Student: The target is a STAS domain-containing protein from an unclassified Rhodococcus.

Target sequence: MTSHTPSTDQLPISFTIDAPVTGSPTLTVHGDVDLVTAFEFETALRHRLAVSALVLDLGGVEFFSSAGVTAIENALAESPHAIDSVIAPSMRVRRTLGVLELDRLVPITVGE

Starting antibody Fv, heavy chain (HC) and light chain (LC), each numbered sequentially: VH: EVQLVESGGGLVQPGGSLRLSCAASGFDLDEYTVHWVRQAPGKGLEWVASINTVLDRTSYADSVKGRFTISADTSKNTAYLQMNSLRAEDTAVYYCARQEFNYLDYWGQGTLVTVSS VL: DIQMTQSPSSLSASVGDRVTITCRASQSFFRQIAWYQQKPGKAPKLLIYSTNTLQSGVPSRFSGSRSGTDFTLTISSLQPEDFATYYCQQRNYYPFTFGQGTKVEIK

Tutor: All structures and outcomes here come from a structure prediction model, and none has been checked experimentally.

Student: What happens with tyrosine in place of HC Leu55 and valine in place of HC Phe101?

Tutor: Predicted affinity falls sharply. Leu55, in CDR-H2, lies against target Arg94, Leu97, Gly98, Asp103 and Ile108, while Phe101, in CDR-H3, rests on target Asp84 and Ser85. The variant has no reliable pose. Valine may be too short to replace the ring, but either substitution could be responsible.

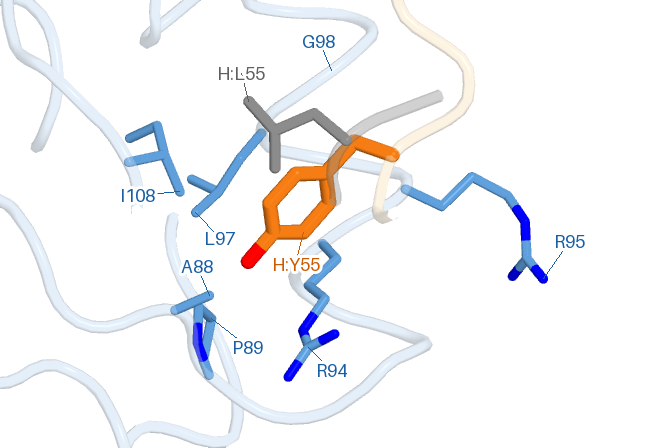
Tyrosine in place of HC Leu55, overlaid on the earlier pose near target Arg94, Leu97 and Ile108, with the old side chain gray, the new orange and target residues blue. Each close-up shows one of several predicted models, with close polar atoms joined by dashes; only those that persist from model to model count as bonds in the text.

Student: And serine in place of HC Leu55, with glycine in place of HC Asn102?

Tutor: Again predicted affinity falls a long way, and no dependable pose emerges. Serine offers little of leucine's nonpolar surface, and glycine removes the side chain lying against target Pro107. Both plausibly cost packing.

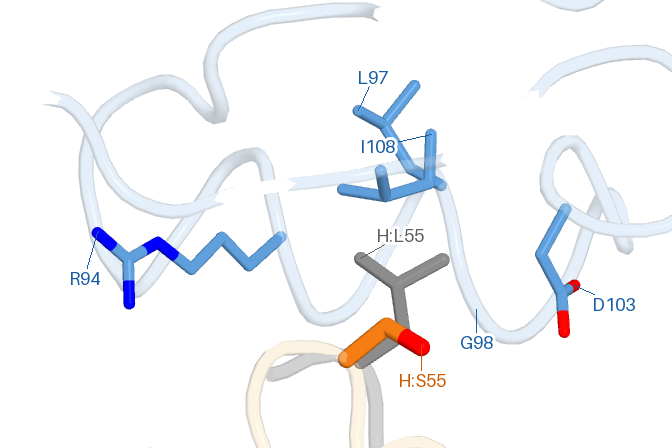
Serine in place of HC Leu55, overlaid on the earlier pose near target Arg94, Leu97 and Ile108.

Student: What about leucine in place of LC Phe29 and methionine in place of LC Gln32?

Tutor: Predicted affinity falls steeply, with the binder's placement uncertain. Neither original CDR-L1 residue touches the target consistently, so the contacts don't explain this.

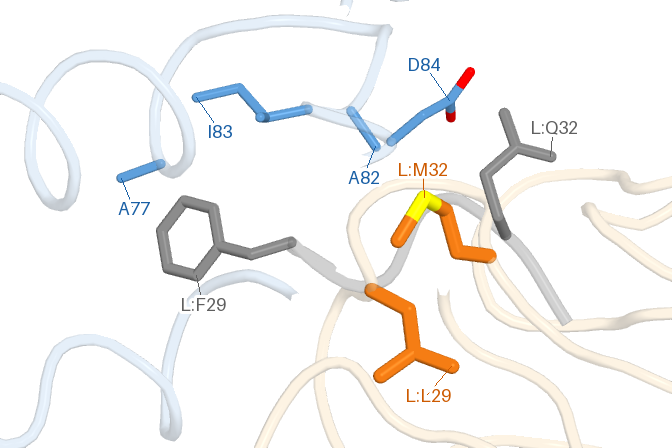
Leucine in place of LC Phe29 and methionine in place of LC Gln32, overlaid on the earlier pose near target Ala77, Ala82 and Asp84.

Student: Take valine in place of HC Arg57, tyrosine in place of LC Phe29, arginine in place of LC Asn92 and phenylalanine in place of LC Tyr94.

Tutor: This step brings a large fall in predicted affinity and no trustworthy pose. Arg57 forms salt bridges with target Glu101 and Asp103, which valine cannot do. That is a plausible cause, though Tyr94, against target Arg104, changes too, as do two residues with little or no contact.

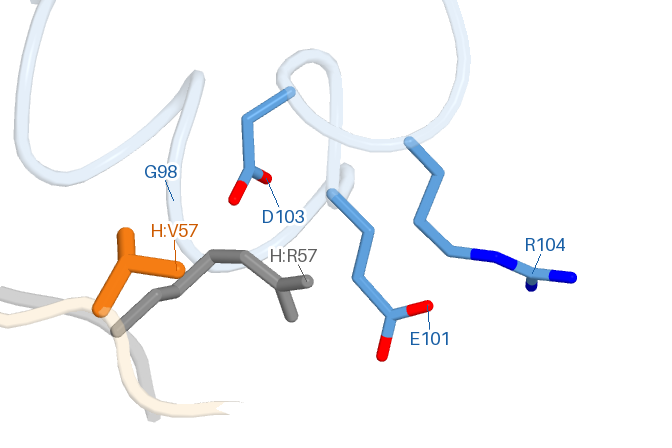
Valine in place of HC Arg57, overlaid on the earlier pose near target Glu101 and Asp103.

Student: How about histidine in place of HC Arg57 and tryptophan in place of HC Asn102?

Tutor: Predicted affinity holds about level, so the starting design remains the running best. Histidine trades the salt bridges for hydrogen bonds to the same target residues, Glu101 and Asp103. Tryptophan spreads across target Leu105, Val106 and Pro107 and hydrogen bonds to the backbone of Ile83. Meanwhile LC Arg31 loses its bond to target Leu76. Gains and losses may cancel.

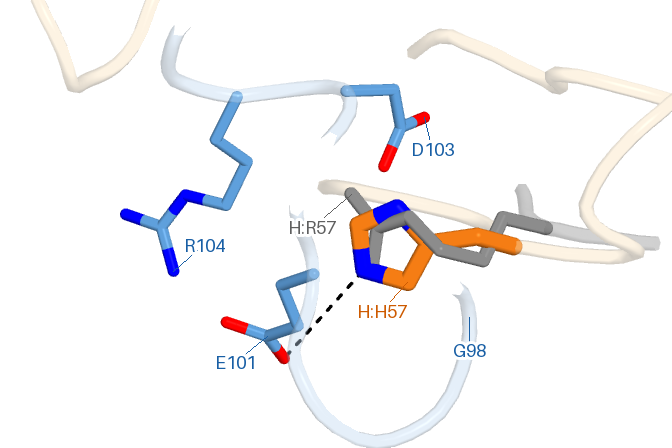
Histidine in place of HC Arg57, beside target Glu101, Asp103 and Arg104.

Student: Suppose we have valine in place of HC Phe101 and glycine in place of LC Arg91.

Tutor: Predicted affinity falls heavily, and the pose is unresolved. Arg91, in CDR-L3, has no consistent target contact here, though glycine could loosen its loop. Both steps with Val101 have fared badly, hinting that the ring on target Asp84 and Ser85 matters.

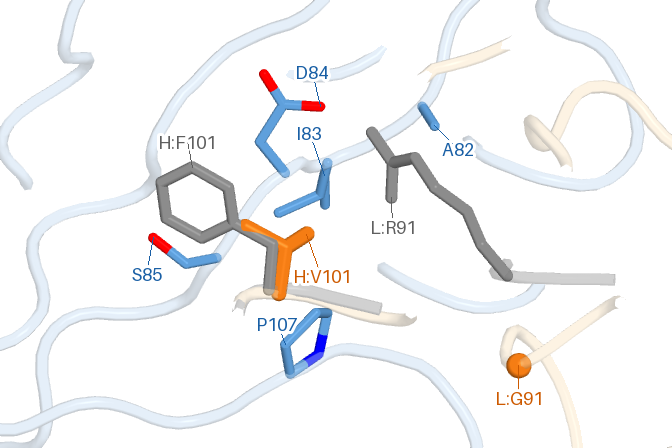
Valine in place of HC Phe101 and glycine in place of LC Arg91, overlaid on the earlier pose near target Asp84, Ser85 and Pro107.

Student: What follows from aspartate in place of HC Glu31, phenylalanine in place of HC Val54, lysine in place of LC Arg31 and glutamine in place of LC Pro95?

Tutor: Predicted affinity rises greatly, and all four carry forward in the new running best. Glu31 sits near target Glu112, a like charge; the shorter aspartate only grazes target Val110 and may ease the repulsion. Phe54 keeps valine's packing on target Arg94 and Ile108, though not Val110.

Where Arg31 hydrogen bonds to the backbone of target Leu76, lysine also reaches the backbones of Ala77 and Ser79 and lies against Pro80. Its positive tip should suit carbonyls exposed where a helix ends. Position 95 makes no consistent contact either way. Elsewhere, LC Phe29 settles against target Glu73 and Leu76. No substitution can take the credit alone.

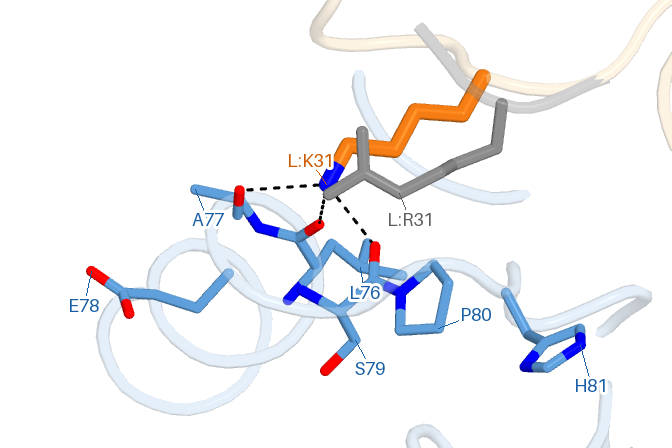
Lysine in place of LC Arg31, beside target Leu76, Ala77, Ser79 and Pro80.

Student: Consider leucine in place of HC Phe101, threonine in place of LC Phe30, glutamate in place of LC Arg91 and glycine in place of LC Tyr93.

Tutor: The fall in predicted affinity is large, with no credible pose. Three rings disappear: Phe101 from target Asp84 and Ser85, Phe30 from target Leu105, and Tyr93 from target Arg104 and Leu105. In the running best, Arg91 hydrogen bonds to the backbone of target Asp103; glutamate cannot donate that bond and might repel the aspartate. The effects cannot be separated.

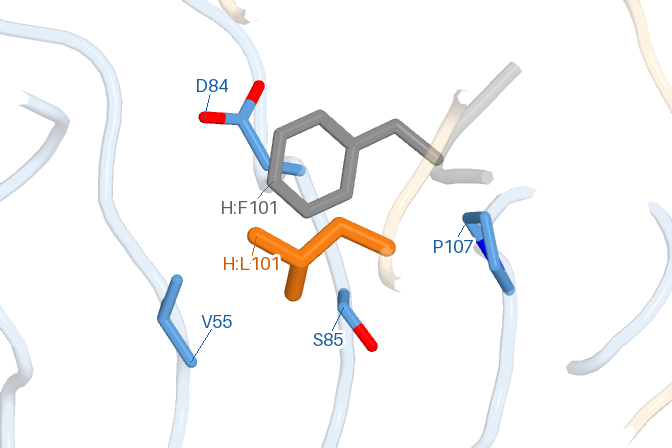
Leucine in place of HC Phe101, beside target Asp84, Ser85 and Pro107.

Student: And serine in place of HC Arg57, with leucine in place of LC Tyr94?

Tutor: Predicted affinity falls far, leaving no reliable pose. Both original residues converge on target Asp103, Arg57 through a salt bridge and Tyr94 through a hydrogen bond. Arg57 also bonds to the backbone of target Gly98. Serine is probably too short for these roles, and leucine has no hydroxyl.

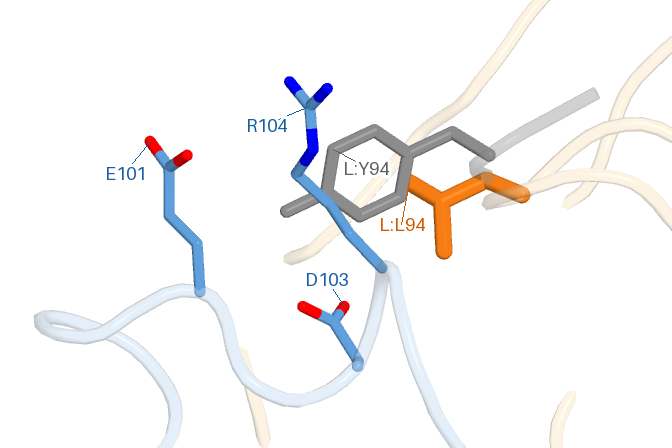
Leucine in place of LC Tyr94, beside target Glu101, Asp103 and Arg104.

Student: What about tyrosine in place of HC Phe54, aspartate in place of LC Ser50, tyrosine in place of LC Arg91 and valine in place of LC Tyr93?

Tutor: Predicted affinity falls, and the binder docks differently. Position 54 leaves target Arg94 and Ile108 for Arg92, Thr96 and the backbone of Glu62. Positions 91 and 93 move from target Asp103, Arg104 and Leu105 toward Val99 and Glu101. Ser50 brushes target Asp84, where aspartate might be repelled, and Asp50 has no consistent partner. The new contacts apparently fail to replace the old.

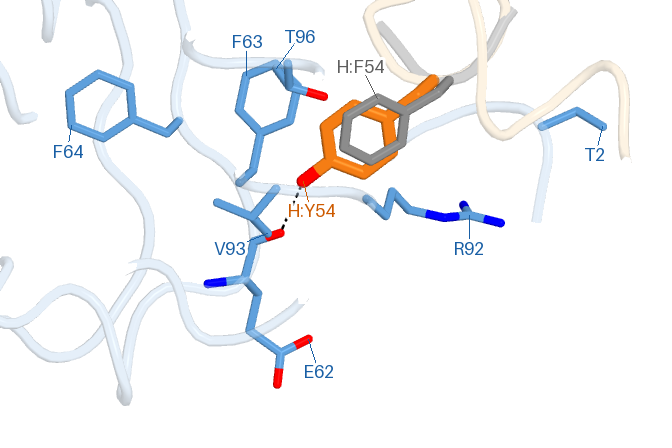
Tyrosine in place of HC Phe54, with the old binder overlaid on the new pose near target Glu62, Arg92 and Thr96.

Student: How do leucine in place of LC Phe30 and histidine in place of LC Tyr93 fare?

Tutor: Predicted affinity is essentially unchanged, and the running best stays. Both positions lose touch with target Leu105, but histidine packs against target Arg104 and hydrogen bonds to it. LC Phe29 also leaves the target. These light-chain packing contacts seem fairly negotiable.

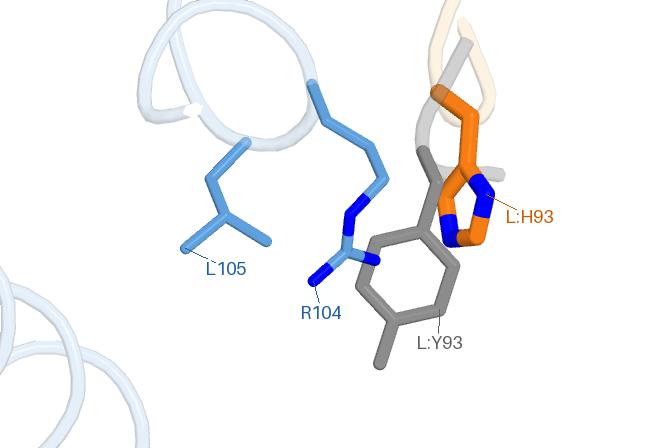
Histidine in place of LC Tyr93, beside target Arg104 and Leu105.

Student: What if histidine in place of LC Tyr93 comes with glycine in place of LC Arg91?

Tutor: Then predicted affinity falls sharply, and the pose becomes uncertain. Since His93 is tolerated in the previous step, suspicion rests on losing Arg91, with its bond to the backbone of target Asp103 and perhaps its support of the loop.

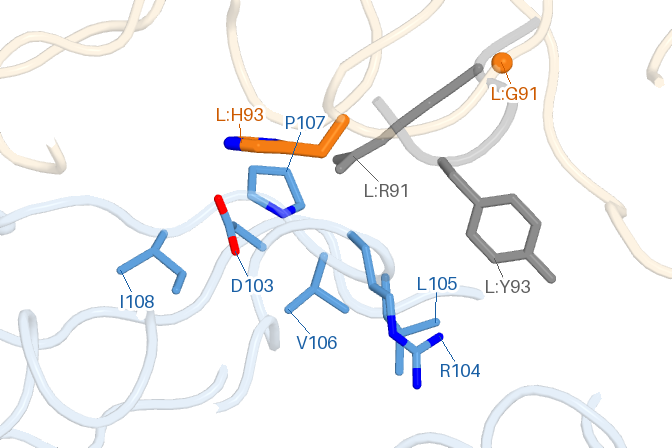
Histidine in place of LC Tyr93 and glycine in place of LC Arg91, overlaid on the earlier pose near target Asp103, Arg104 and Leu105.

Student: Take tryptophan in place of HC Asp31 and tyrosine in place of LC Lys31.

Tutor: A steep fall in predicted affinity follows, without a dependable pose. Asp31 only skims target Val110, but Lys31 bonds to the backbones of target Leu76, Ala77 and Ser79. Uncharged tyrosine is unlikely to reproduce that, although the bulky tryptophan could also interfere.

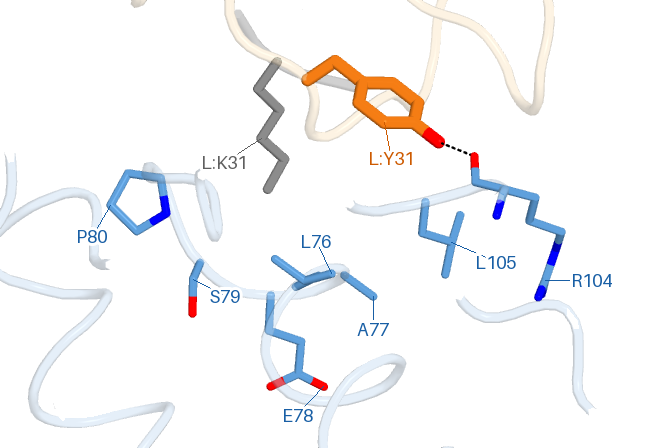
Tyrosine in place of LC Lys31, beside target Leu76, Ala77 and Ser79.

Student: And leucine in place of HC Phe101, with phenylalanine in place of LC Arg91?

Tutor: Predicted affinity falls heavily, and no convincing pose appears. Leucine lacks the flat face that covers target Asp84 and Ser85, and phenylalanine cannot donate arginine's bond to target Asp103. Either loss might be enough.

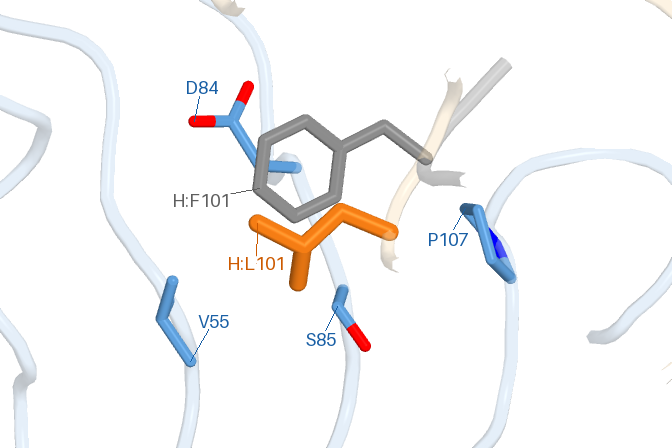
Leucine in place of HC Phe101, beside target Val55, Asp84, Ser85 and Pro107.

Student: What about phenylalanine in place of HC Leu104 and glycine in place of LC Tyr93?

Tutor: Predicted affinity rises, and both join the running best. Neither side chain at HC 104 contacts the target consistently, so any effect there is presumably indirect. Glycine gives up tyrosine's packing on target Arg104 and Leu105, while LC Phe30 gains contact with target Arg104, Val106 and Pro107, perhaps using the freed space. HC Phe101 slips off target Asp84. The earlier fall with Gly93 therefore probably involves its companion substitutions.

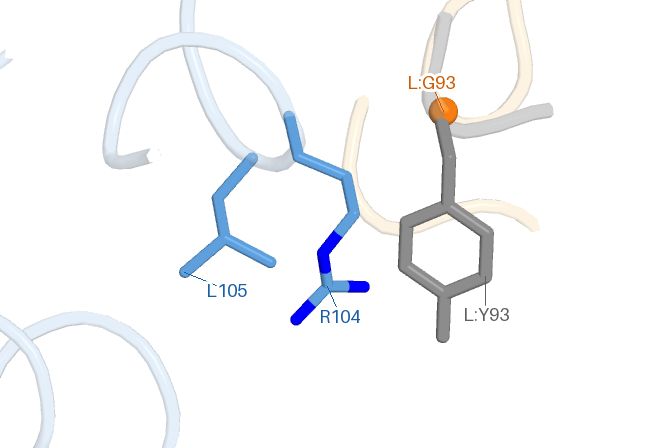
Glycine in place of LC Tyr93, beside target Arg104 and Leu105.

Student: How about tyrosine in place of HC Leu55 and isoleucine in place of LC Phe30?

Tutor: Here predicted affinity rises, making this the running best. Tyrosine keeps leucine's packing on target Arg94, Asp103 and Ile108, adds Gly98, and hydrogen bonds to the backbone of Arg94. A ring tipped with a hydroxyl seems suited to this partly polar patch. Ile30 gives up phenylalanine's contacts and LC Phe29 lets go, but HC Phe54 gains target Arg95, HC Phe101 regains Asp84, and LC Gln32 meets Ala82.

The credit cannot be divided. Still, the first step's fall with Tyr55 now points toward Val101, though the surrounding sequence differs too.

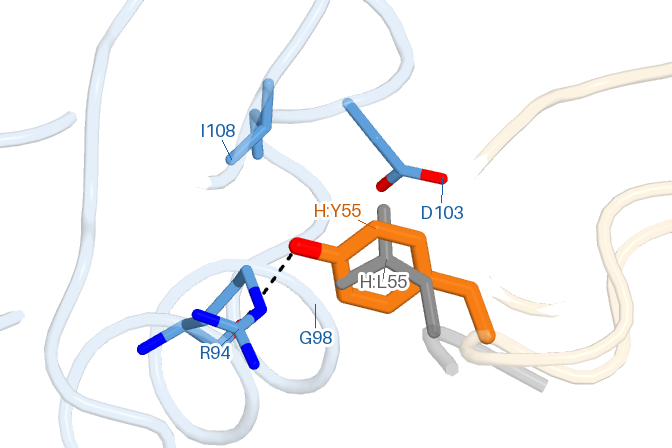
Tyrosine in place of HC Leu55, beside target Arg94, Gly98, Asp103 and Ile108.

Student: Consider isoleucine in place of HC Arg57, valine in place of HC Asn102, isoleucine in place of LC Thr53 and phenylalanine in place of LC Tyr94.

Tutor: Predicted affinity falls a long way, and the pose changes. Ile57 and Phe94 cannot make the old polar contacts with target Asp103, and both end up by target Val99. Position 102 moves from target Pro107 to Asp103, and position 53 from the edge of target Gly23 to Thr109. Losing those partners for Asp103 plausibly dislodges the binder.

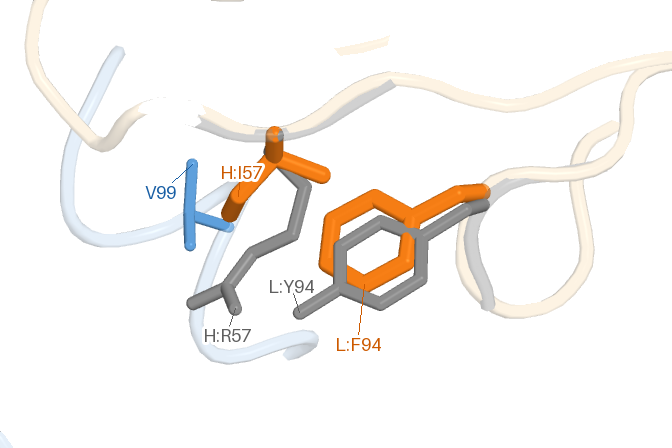
Isoleucine in place of HC Arg57 and phenylalanine in place of LC Tyr94, with the old binder overlaid on the new pose near target Val99.

Student: Which design is best overall?

Tutor: The one that adds HC Tyr55 and LC Ile30, with predicted affinity far above the start and a confidently modelled interface. It also carries HC Asp31, Phe54 and Phe104, and LC Lys31, Gly93 and Gln95.

Final sequence: VH: EVQLVESGGGLVQPGGSLRLSCAASGFDLDDYTVHWVRQAPGKGLEWVASINTFYDRTSYADSVKGRFTISADTSKNTAYLQMNSLRAEDTAVYYCARQEFNYFDYWGQGTLVTVSS VL: DIQMTQSPSSLSASVGDRVTITCRASQSFIKQIAWYQQKPGKAPKLLIYSTNTLQSGVPSRFSGSRSGTDFTLTISSLQPEDFATYYCQQRNGYQFTFGQGTKVEIK

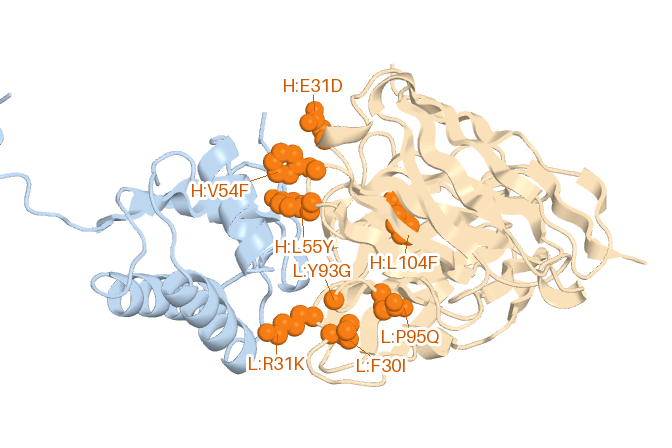
The whole final complex, with the target pale blue, the binder pale orange and side chains that differ from the start as orange spheres.

Student: What does this target want from a binder?

Tutor: The predictions favor hydrogen-bond donors around target Asp103: HC Arg57 for a salt bridge, LC Tyr94 for its hydroxyl and LC Arg91 for the backbone. They favor aromatic rings at HC 54 and 55 against the target helix bearing Arg94, and phenylalanine at HC 101 over target Asp84 and Ser85. LC Lys31 suits the target backbone at Leu76 and Ser79, while polar LC Gln32 and Ser50 bond to target Asp84. LC 30 and 93 can do without rings.

They disfavor shrinking HC Phe101, replacing LC Arg91 or stripping away the donors around target Asp103, though histidine at HC 57 is tolerated in one pairing. Since every substitution comes with others, these preferences remain inferences.